# Minibinder mutations against a Chloroflexota AsnC/Lrp protein

The target was the transcription regulator AsnC/Lrp ligand binding domain-containing protein from Chloroflexota.

Target sequence, possibly a single domain: MTTTAYILIETNVGKSREVAEILRGLEGVQTVDNVTGPYDIITVLSATDLAAVGETVTNNIHVINGITRTVTCLTVGSGQ

Starting binder: SGVDDEVVVLGNNEELLRELARVVRQGPPEIVREALERFEELVEVMANGSEEEREEAIEEYREYLREALEKIEAQ

Here is the predicted structure of the unmutated complex.
Amino acid sequence: MTTTAYILIETNVGKSREVAEILRGLEGVQTVDNVTGPYDIITVLSATDLAAVGETVTNNIHVINGITRTVTCLTVGSGQ
Amino acid sequence: SGVDDEVVVLGNNEELLRELARVVRQGPPEIVREALERFEELVEVMANGSEEEREEAIEEYREYLREALEKIEAQ
């Protein structure tokens, strides 16, 4: 049983490839896609529960140089 | 570090996020850009709108994503 979150990430100009490679090395990160539009990266994170999602985002994602904005998308029933 | 951070709860709409991910992975850049621009609009409604406005915005976005996926599959 796991919790899945979708995280939309905006980076500084020229940083998206570096950030994406770092994201791919993080435990729990299922996919990392470079995208176009108002965001630069979409990543899917799987963790044991919502608290673990929050810890990963705060401790492991937000500390990556080059990230300017994140939107973490959660659903109610993620732990069904 | 100055990360601007936002959390959005979409209720029981995980399928909507799976559909968005499919558009992002399979769609041409112009469709992906539009899908993400519209998603940013949805996020704003989820943060600032009434319950009725949020429900309507989710349903409209779901319809948009399904139409976008149909266009992608037809190519």
């Amino acid at each position: 049983m796991t919790t899945t979150a979708y995280i939309l990430i905006e980076t500084n100009v020229g940083k998206s490839r570096e950030v994406a490679e770092i994201l791919r090395g993080l435990e729990g990160v299922q996919t990392v896609d470079n995208v176009t539009g108002p965001y630069d990266i979409i990543t899917v994170l799987s963790a044991t529960d919502l608290a673990a999602v929050g810890e990963t985002v705060t401790n492991n994602i937000h500390v990556i140089n080059g990230i300017t904005r994140t939107v973490t998308c959660l659903t109610v029933g993620s732990g069904q | 570090s100055g990360v601007d951070d936002e959390v959005v709860v979409l209720g029981n709409n995980e399928e909507l996020l799976r559909e968005l991910a499919r558009v992002v992975r399979q769609g041409p850049p112009e469709i992906v850009r539009e899908a993400l621009e519209r998603f940013e609009e949805l996020v704003e409604v989820m943060a600032n709108g009434s319950e009725e406005e949020r429900e309507e915005a989710i349903e409209e976005y779901r319809e948009y994503l399904r139409e976008a996926l149909e266009k992608i599959e037809a190519q």

All structures were computed, and each outcome came from comparing predicted interfaces rather than from measurement.

## Arg25 to Thr

Predicted binding after mutating Arg25 to Thr remained comparable to that of the starting design. In the binder's first helix, arginine had hydrogen-bonded to target Thr31 and formed a salt bridge with target Asp33. Threonine only rested against Asp33, suggesting that those polar links were dispensable. The mutation was not kept.

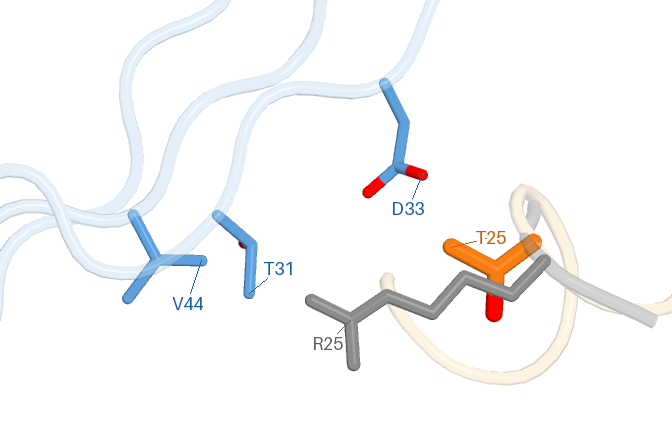
Arg25 to Thr, with the old side chain gray, the new one orange, and target Thr31, Asp33 and Val44 blue. The close-ups each come from a single predicted structure, whose polar contacts are dashed; only those that persist from model to model count as bonds in the text.

## Asp4 to Arg and Asp5 to Tyr

Mutating Asp4 to Arg and Asp5 to Tyr was predicted to tighten binding. In the binder's strand, position 4 retained backbone hydrogen bonds to target Thr68 and Thr70, although arginine brought a like charge near target Arg69. Tyr5 stayed against target His62, adding a hydrogen bond to its backbone and contact with Thr70. Either mutation could have contributed, and this candidate became the best design so far.

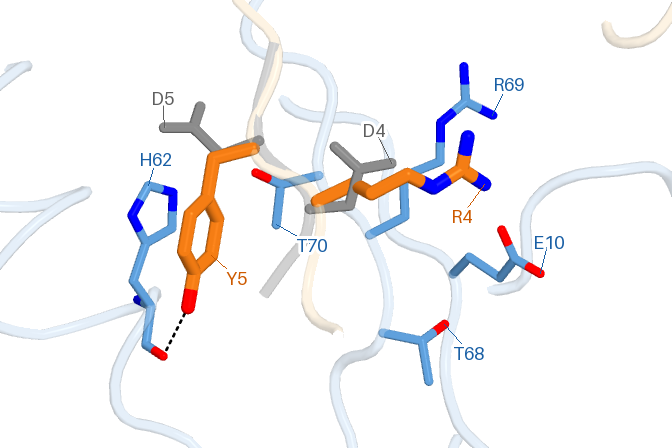
Asp4 to Arg and Asp5 to Tyr, with target His62, Thr68, Arg69 and Thr70.

## Glu6 to Arg

Introducing Glu6 to Arg left the computed affinity essentially unchanged. This strand position lost its salt bridge to target Arg69 and contact with target Val71, but retained backbone bonds to target Thr70 and Thr72. Strand pairing apparently mattered more than charge, and the candidate was set aside.

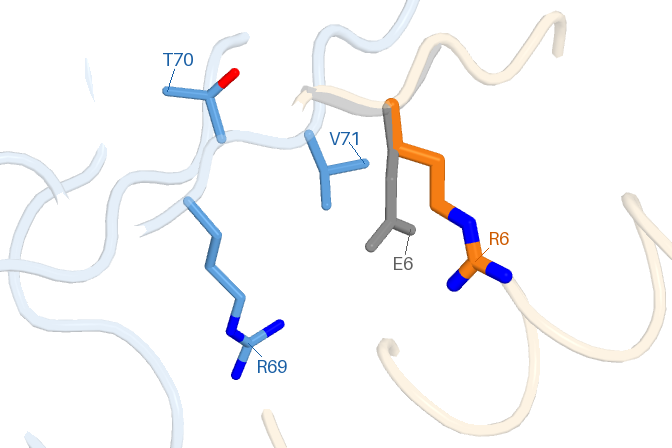
Glu6 to Arg beside target Arg69, Thr70 and Val71.

## Glu40 to Asp

Glu40 to Asp improved modelled binding. The shorter side chain, in the binder's second helix, preserved the salt bridge to target Arg69 while adding contact with target Pro38 and Tyr39 and a hydrogen bond to the latter. Binder Val43 also reached target Val71. Aspartate probably fitted more closely against this loop, and it was carried forward.

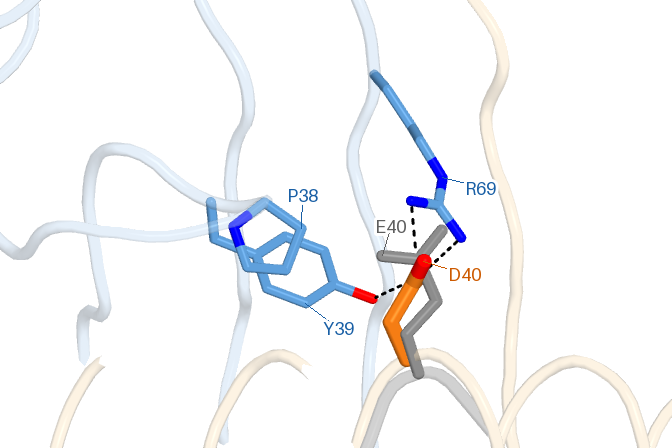
Glu40 to Asp with target Pro38, Tyr39 and Arg69.

## Asn12 to Ile and Glu14 to Trp

In the modelled complex, the candidate with Asn12 to Ile and Glu14 to Trp bound far less favorably than the best design so far. Binder loop position 12 only grazed target Val76 with either side chain. In the first helix, Glu14 had rested on target Thr75, whereas tryptophan also reached target Thr4, Tyr6 and Gly79 and formed hydrogen bonds. These added contacts did not explain the loss, and both mutations were dropped.

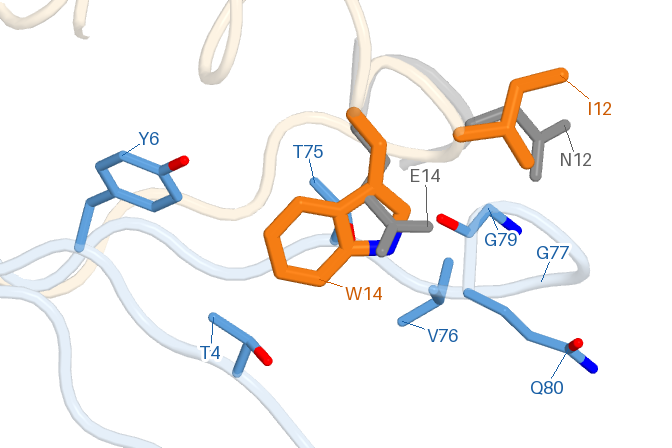
Asn12 to Ile and Glu14 to Trp, with target Thr4, Tyr6, Thr75, Val76 and Gly79.

## Ala21 to Leu

Predicted binding after mutating Ala21 to Leu improved. Alanine, in the first helix, had scarcely reached target Tyr6, while leucine lay against both Tyr6 and Ile42 of the target's sheet, probably filling spare hydrophobic space. Binder Glu14, Arg25 and Val32 also gained contacts, although binder Val24 lost touch with Ile42. Leucine was kept.

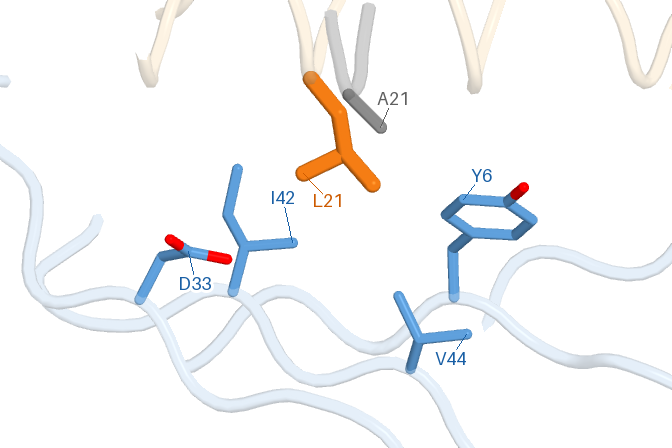
Ala21 to Leu with target Tyr6, Asp33, Ile42 and Val44.

## Glu6 to Arg and Leu10 to Phe

Adding Glu6 to Arg and Leu10 to Phe made binding tighter in the prediction. Position 6 again lost its side-chain contacts while remaining paired with the target's strand. In the binder's loop, Phe10 preserved the backbone bond to target Leu74 and added contact with target Cys73, which binder Leu17 no longer touched. Since Glu6 to Arg alone had been neutral in an earlier design, the aromatic ring was the likelier contributor. Both mutations were carried forward.

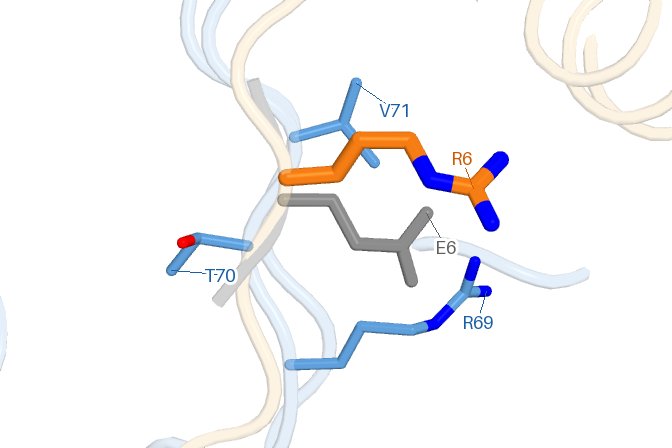
Glu6 to Arg in the double mutant, with target Arg69, Thr70 and Val71.

## Phe10 to Ile and Leu36 to Phe

Introducing Phe10 to Ile and Leu36 to Phe sharply decreased predicted affinity. Ile10 retained the backbone bond but lost contact with target Cys73. In the second helix, Phe36 kept leucine's contacts with target Val35, Pro38 and Tyr39 and also reached target Leu8. Lost packing at position 10 or crowding at 36 could have been responsible, and neither mutation was kept.

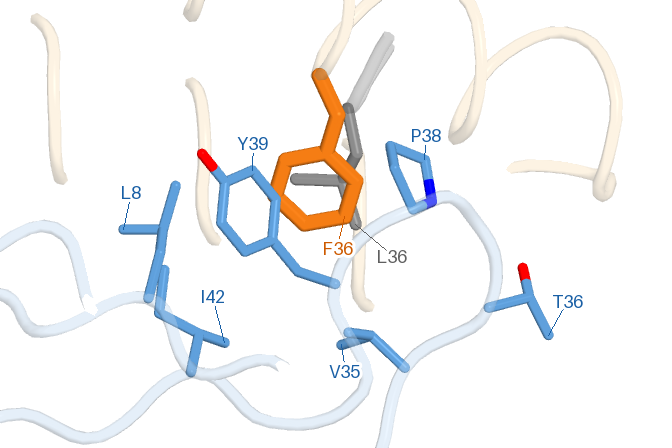
Leu36 to Phe among target Leu8, Val35, Pro38, Tyr39 and Ile42.

## Glu15 to Asp

Glu15 to Asp hardly moved modelled binding. This first-helix glutamate had only brushed target Gly79, and aspartate made no consistent contact, so there was probably little to lose. Glutamate stayed.

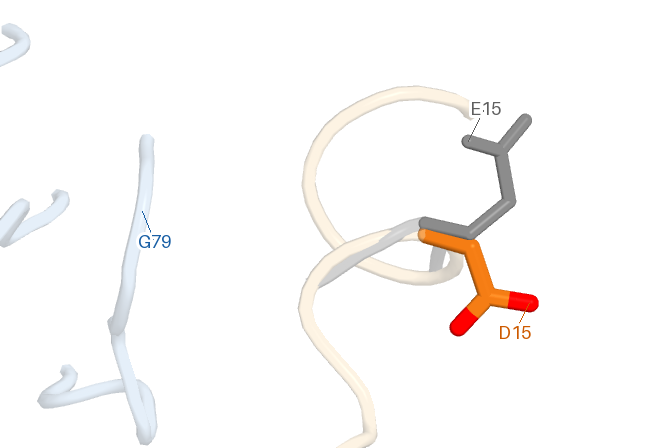
Glu15 to Asp with target Gly79.

## Tyr5 to Asp

In the computed complex, the Tyr5 to Asp candidate bound about as favorably as the best design so far. Both side chains rested on target His62, and tyrosine no longer showed its earlier hydrogen bond. The reversal hinted that binder Arg4 had supplied the earlier gain, although the design had since changed. Tyrosine stayed.

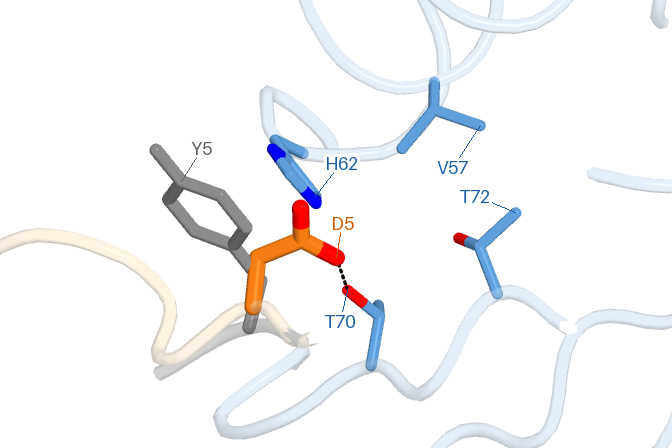
Tyr5 to Asp with target Val57, His62, Thr70 and Thr72.

## Arg62 to Lys

Predicted binding after mutating binder Arg62 to Lys remained comparable. Neither side chain made lasting contact with the target from this site in the third helix. Binder Leu17 regained contact with target Cys73 without evident benefit, and the mutation was dropped.

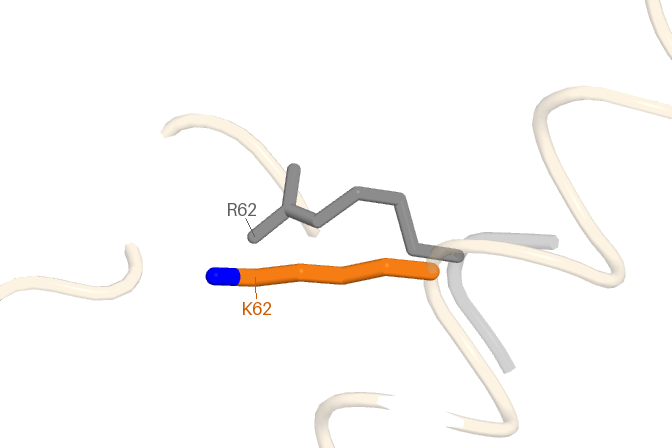
Arg62 to Lys, with no target residue near enough to draw.

## Pro29 to Tyr

Mutating Pro29 to Tyr was predicted to make little difference to binding. In the second helix, tyrosine settled against target Thr36, which proline had only skimmed, but binder Arg33 lost its hydrogen bond to that threonine. These changes may have cancelled out, and proline stayed.

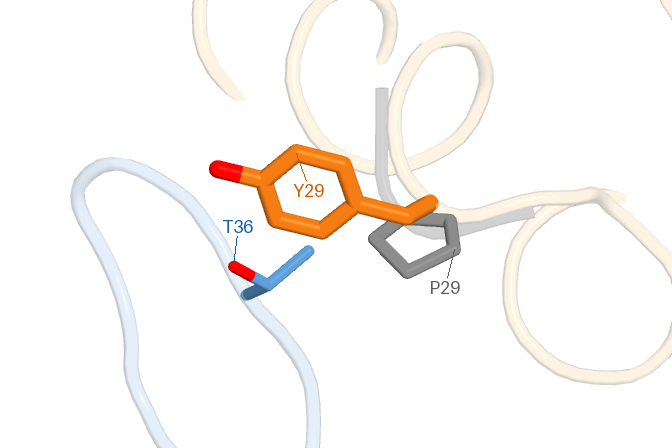
Pro29 to Tyr beside target Thr36.

## Tyr5 to Gly

Introducing Tyr5 to Gly left predicted affinity about the same. Glycine gave up the packing against target His62, making only marginal contact with it and target Thr70. This again suggested that the side chain contributed little. The mutation was not adopted.

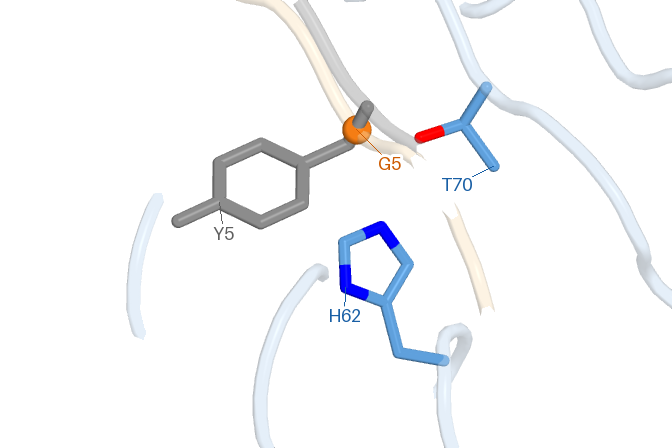
Tyr5 to Gly with target His62 and Thr70.

## Arg25 to Tyr and Val43 to Arg

Arg25 to Tyr with Val43 to Arg severely impaired modelled binding. Arg25 had engaged target Thr31 and Asp33, and Val43, in the second helix, had touched target Val71. The mutant could not be placed reliably, so its contacts were unknown. A long, charged side chain facing Val71 was one plausible cause, and a bulky ring at position 25 another. Both were discarded.

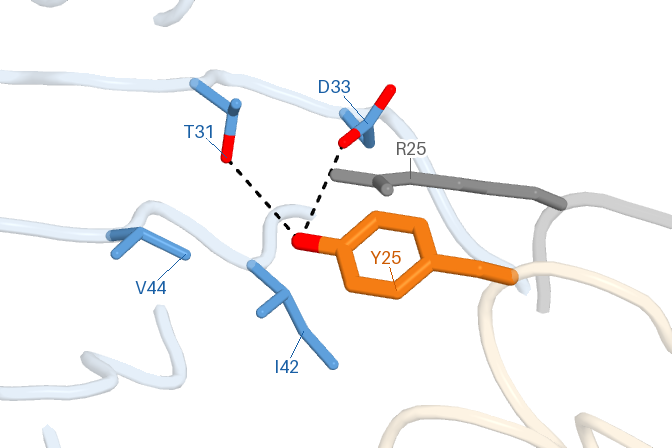
Arg25 to Tyr with target Thr31, Asp33, Ile42 and Val44.

## Phe10 to Tyr and Asp40 to Trp

In the modelled complex, the candidate with Phe10 to Tyr and Asp40 to Trp bound much less favorably than the best design so far. Tyr10 preserved phenylalanine's contacts. Trp40 lost the salt bridge to target Arg69 and the hydrogen bond to target Tyr39, while binder Glu14 and Val32 also lost contacts. Removing aspartate seemed the likelier cause, but neither mutation was tested alone, and neither was kept.

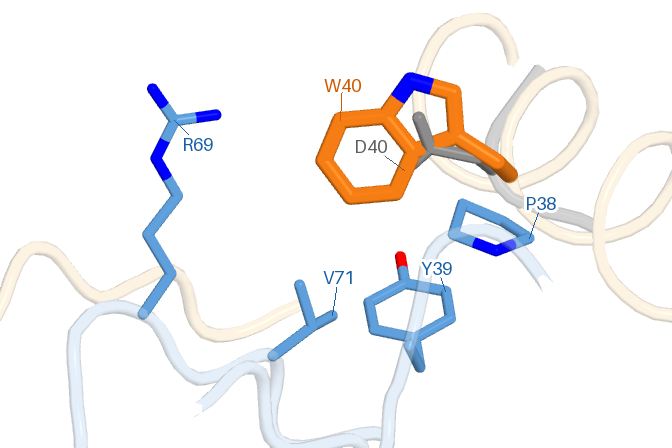
Asp40 to Trp with target Pro38, Tyr39, Arg69 and Val71.

## Tyr5 to Phe and Val9 to Ile

Predicted binding after mutating Tyr5 to Phe and Val9 to Ile remained comparable. Along the strand, Phe5 touched target Thr70 as well as His62, and Ile9 leaned on target Leu74, which valine had hardly reached. Binder Val3 lost its contacts, perhaps offsetting these gains. The pair was not adopted.

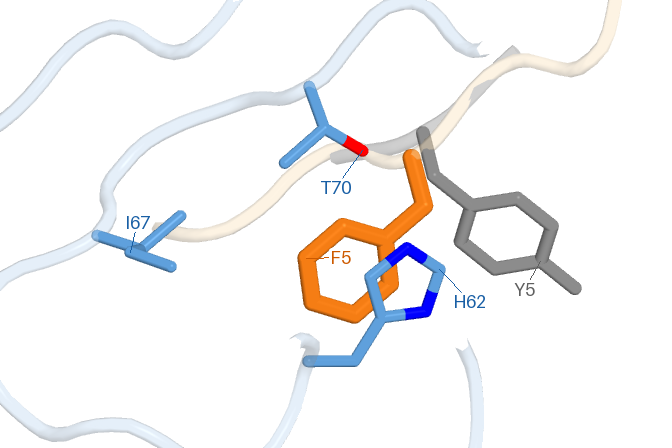
Tyr5 to Phe with target His62, Ile67 and Thr70.

## The final design and what the predictions favored

The best design overall combined Asp4 to Arg, Asp5 to Tyr, Glu6 to Arg, Leu10 to Phe, Ala21 to Leu and Glu40 to Asp. It was predicted to bind far better than the starting design, with a confidently modelled interface.

Final binder: SGVRYRVVVFGNNEELLRELLRVVRQGPPEIVREALERFDELVEVMANGSEEEREEAIEEYREYLREALEKIEAQ

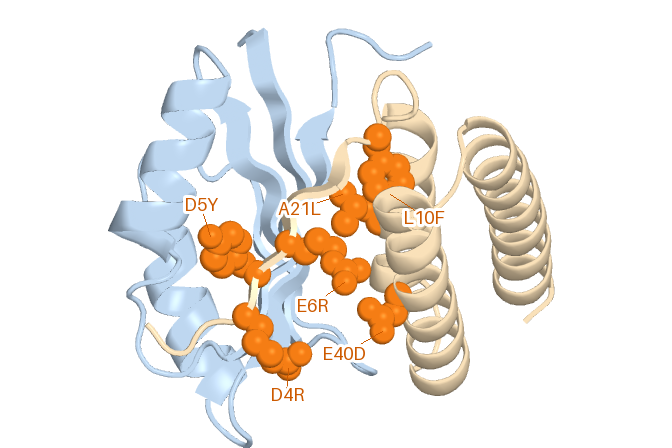
The final complex, with the target pale blue, the binder pale orange and the mutated side chains as orange spheres.

The predictions favored a binder whose backbone, from position 4 to 11, paired with target Thr68 through Val76. Side chains at binder positions 5 and 6 were tolerant of change, while phenylalanine appeared useful at 10, against target Cys73.

From the helices, the favored design covered the target's sheet and adjoining loop with hydrophobic side chains: Leu21 against target Tyr6 and Ile42, alongside binder Leu17, Val24, Leu36, Phe39 and Val43. Position 40 did best with a short acidic side chain linking target Tyr39 and Arg69.

The combinations to avoid were those placing large aromatics at binder positions 14, 25, 36 or 40, although each included a second mutation that may have caused the loss. In these helices, the predictions favored modest, well-fitting side chains, and extra contacts alone did not ensure a gain.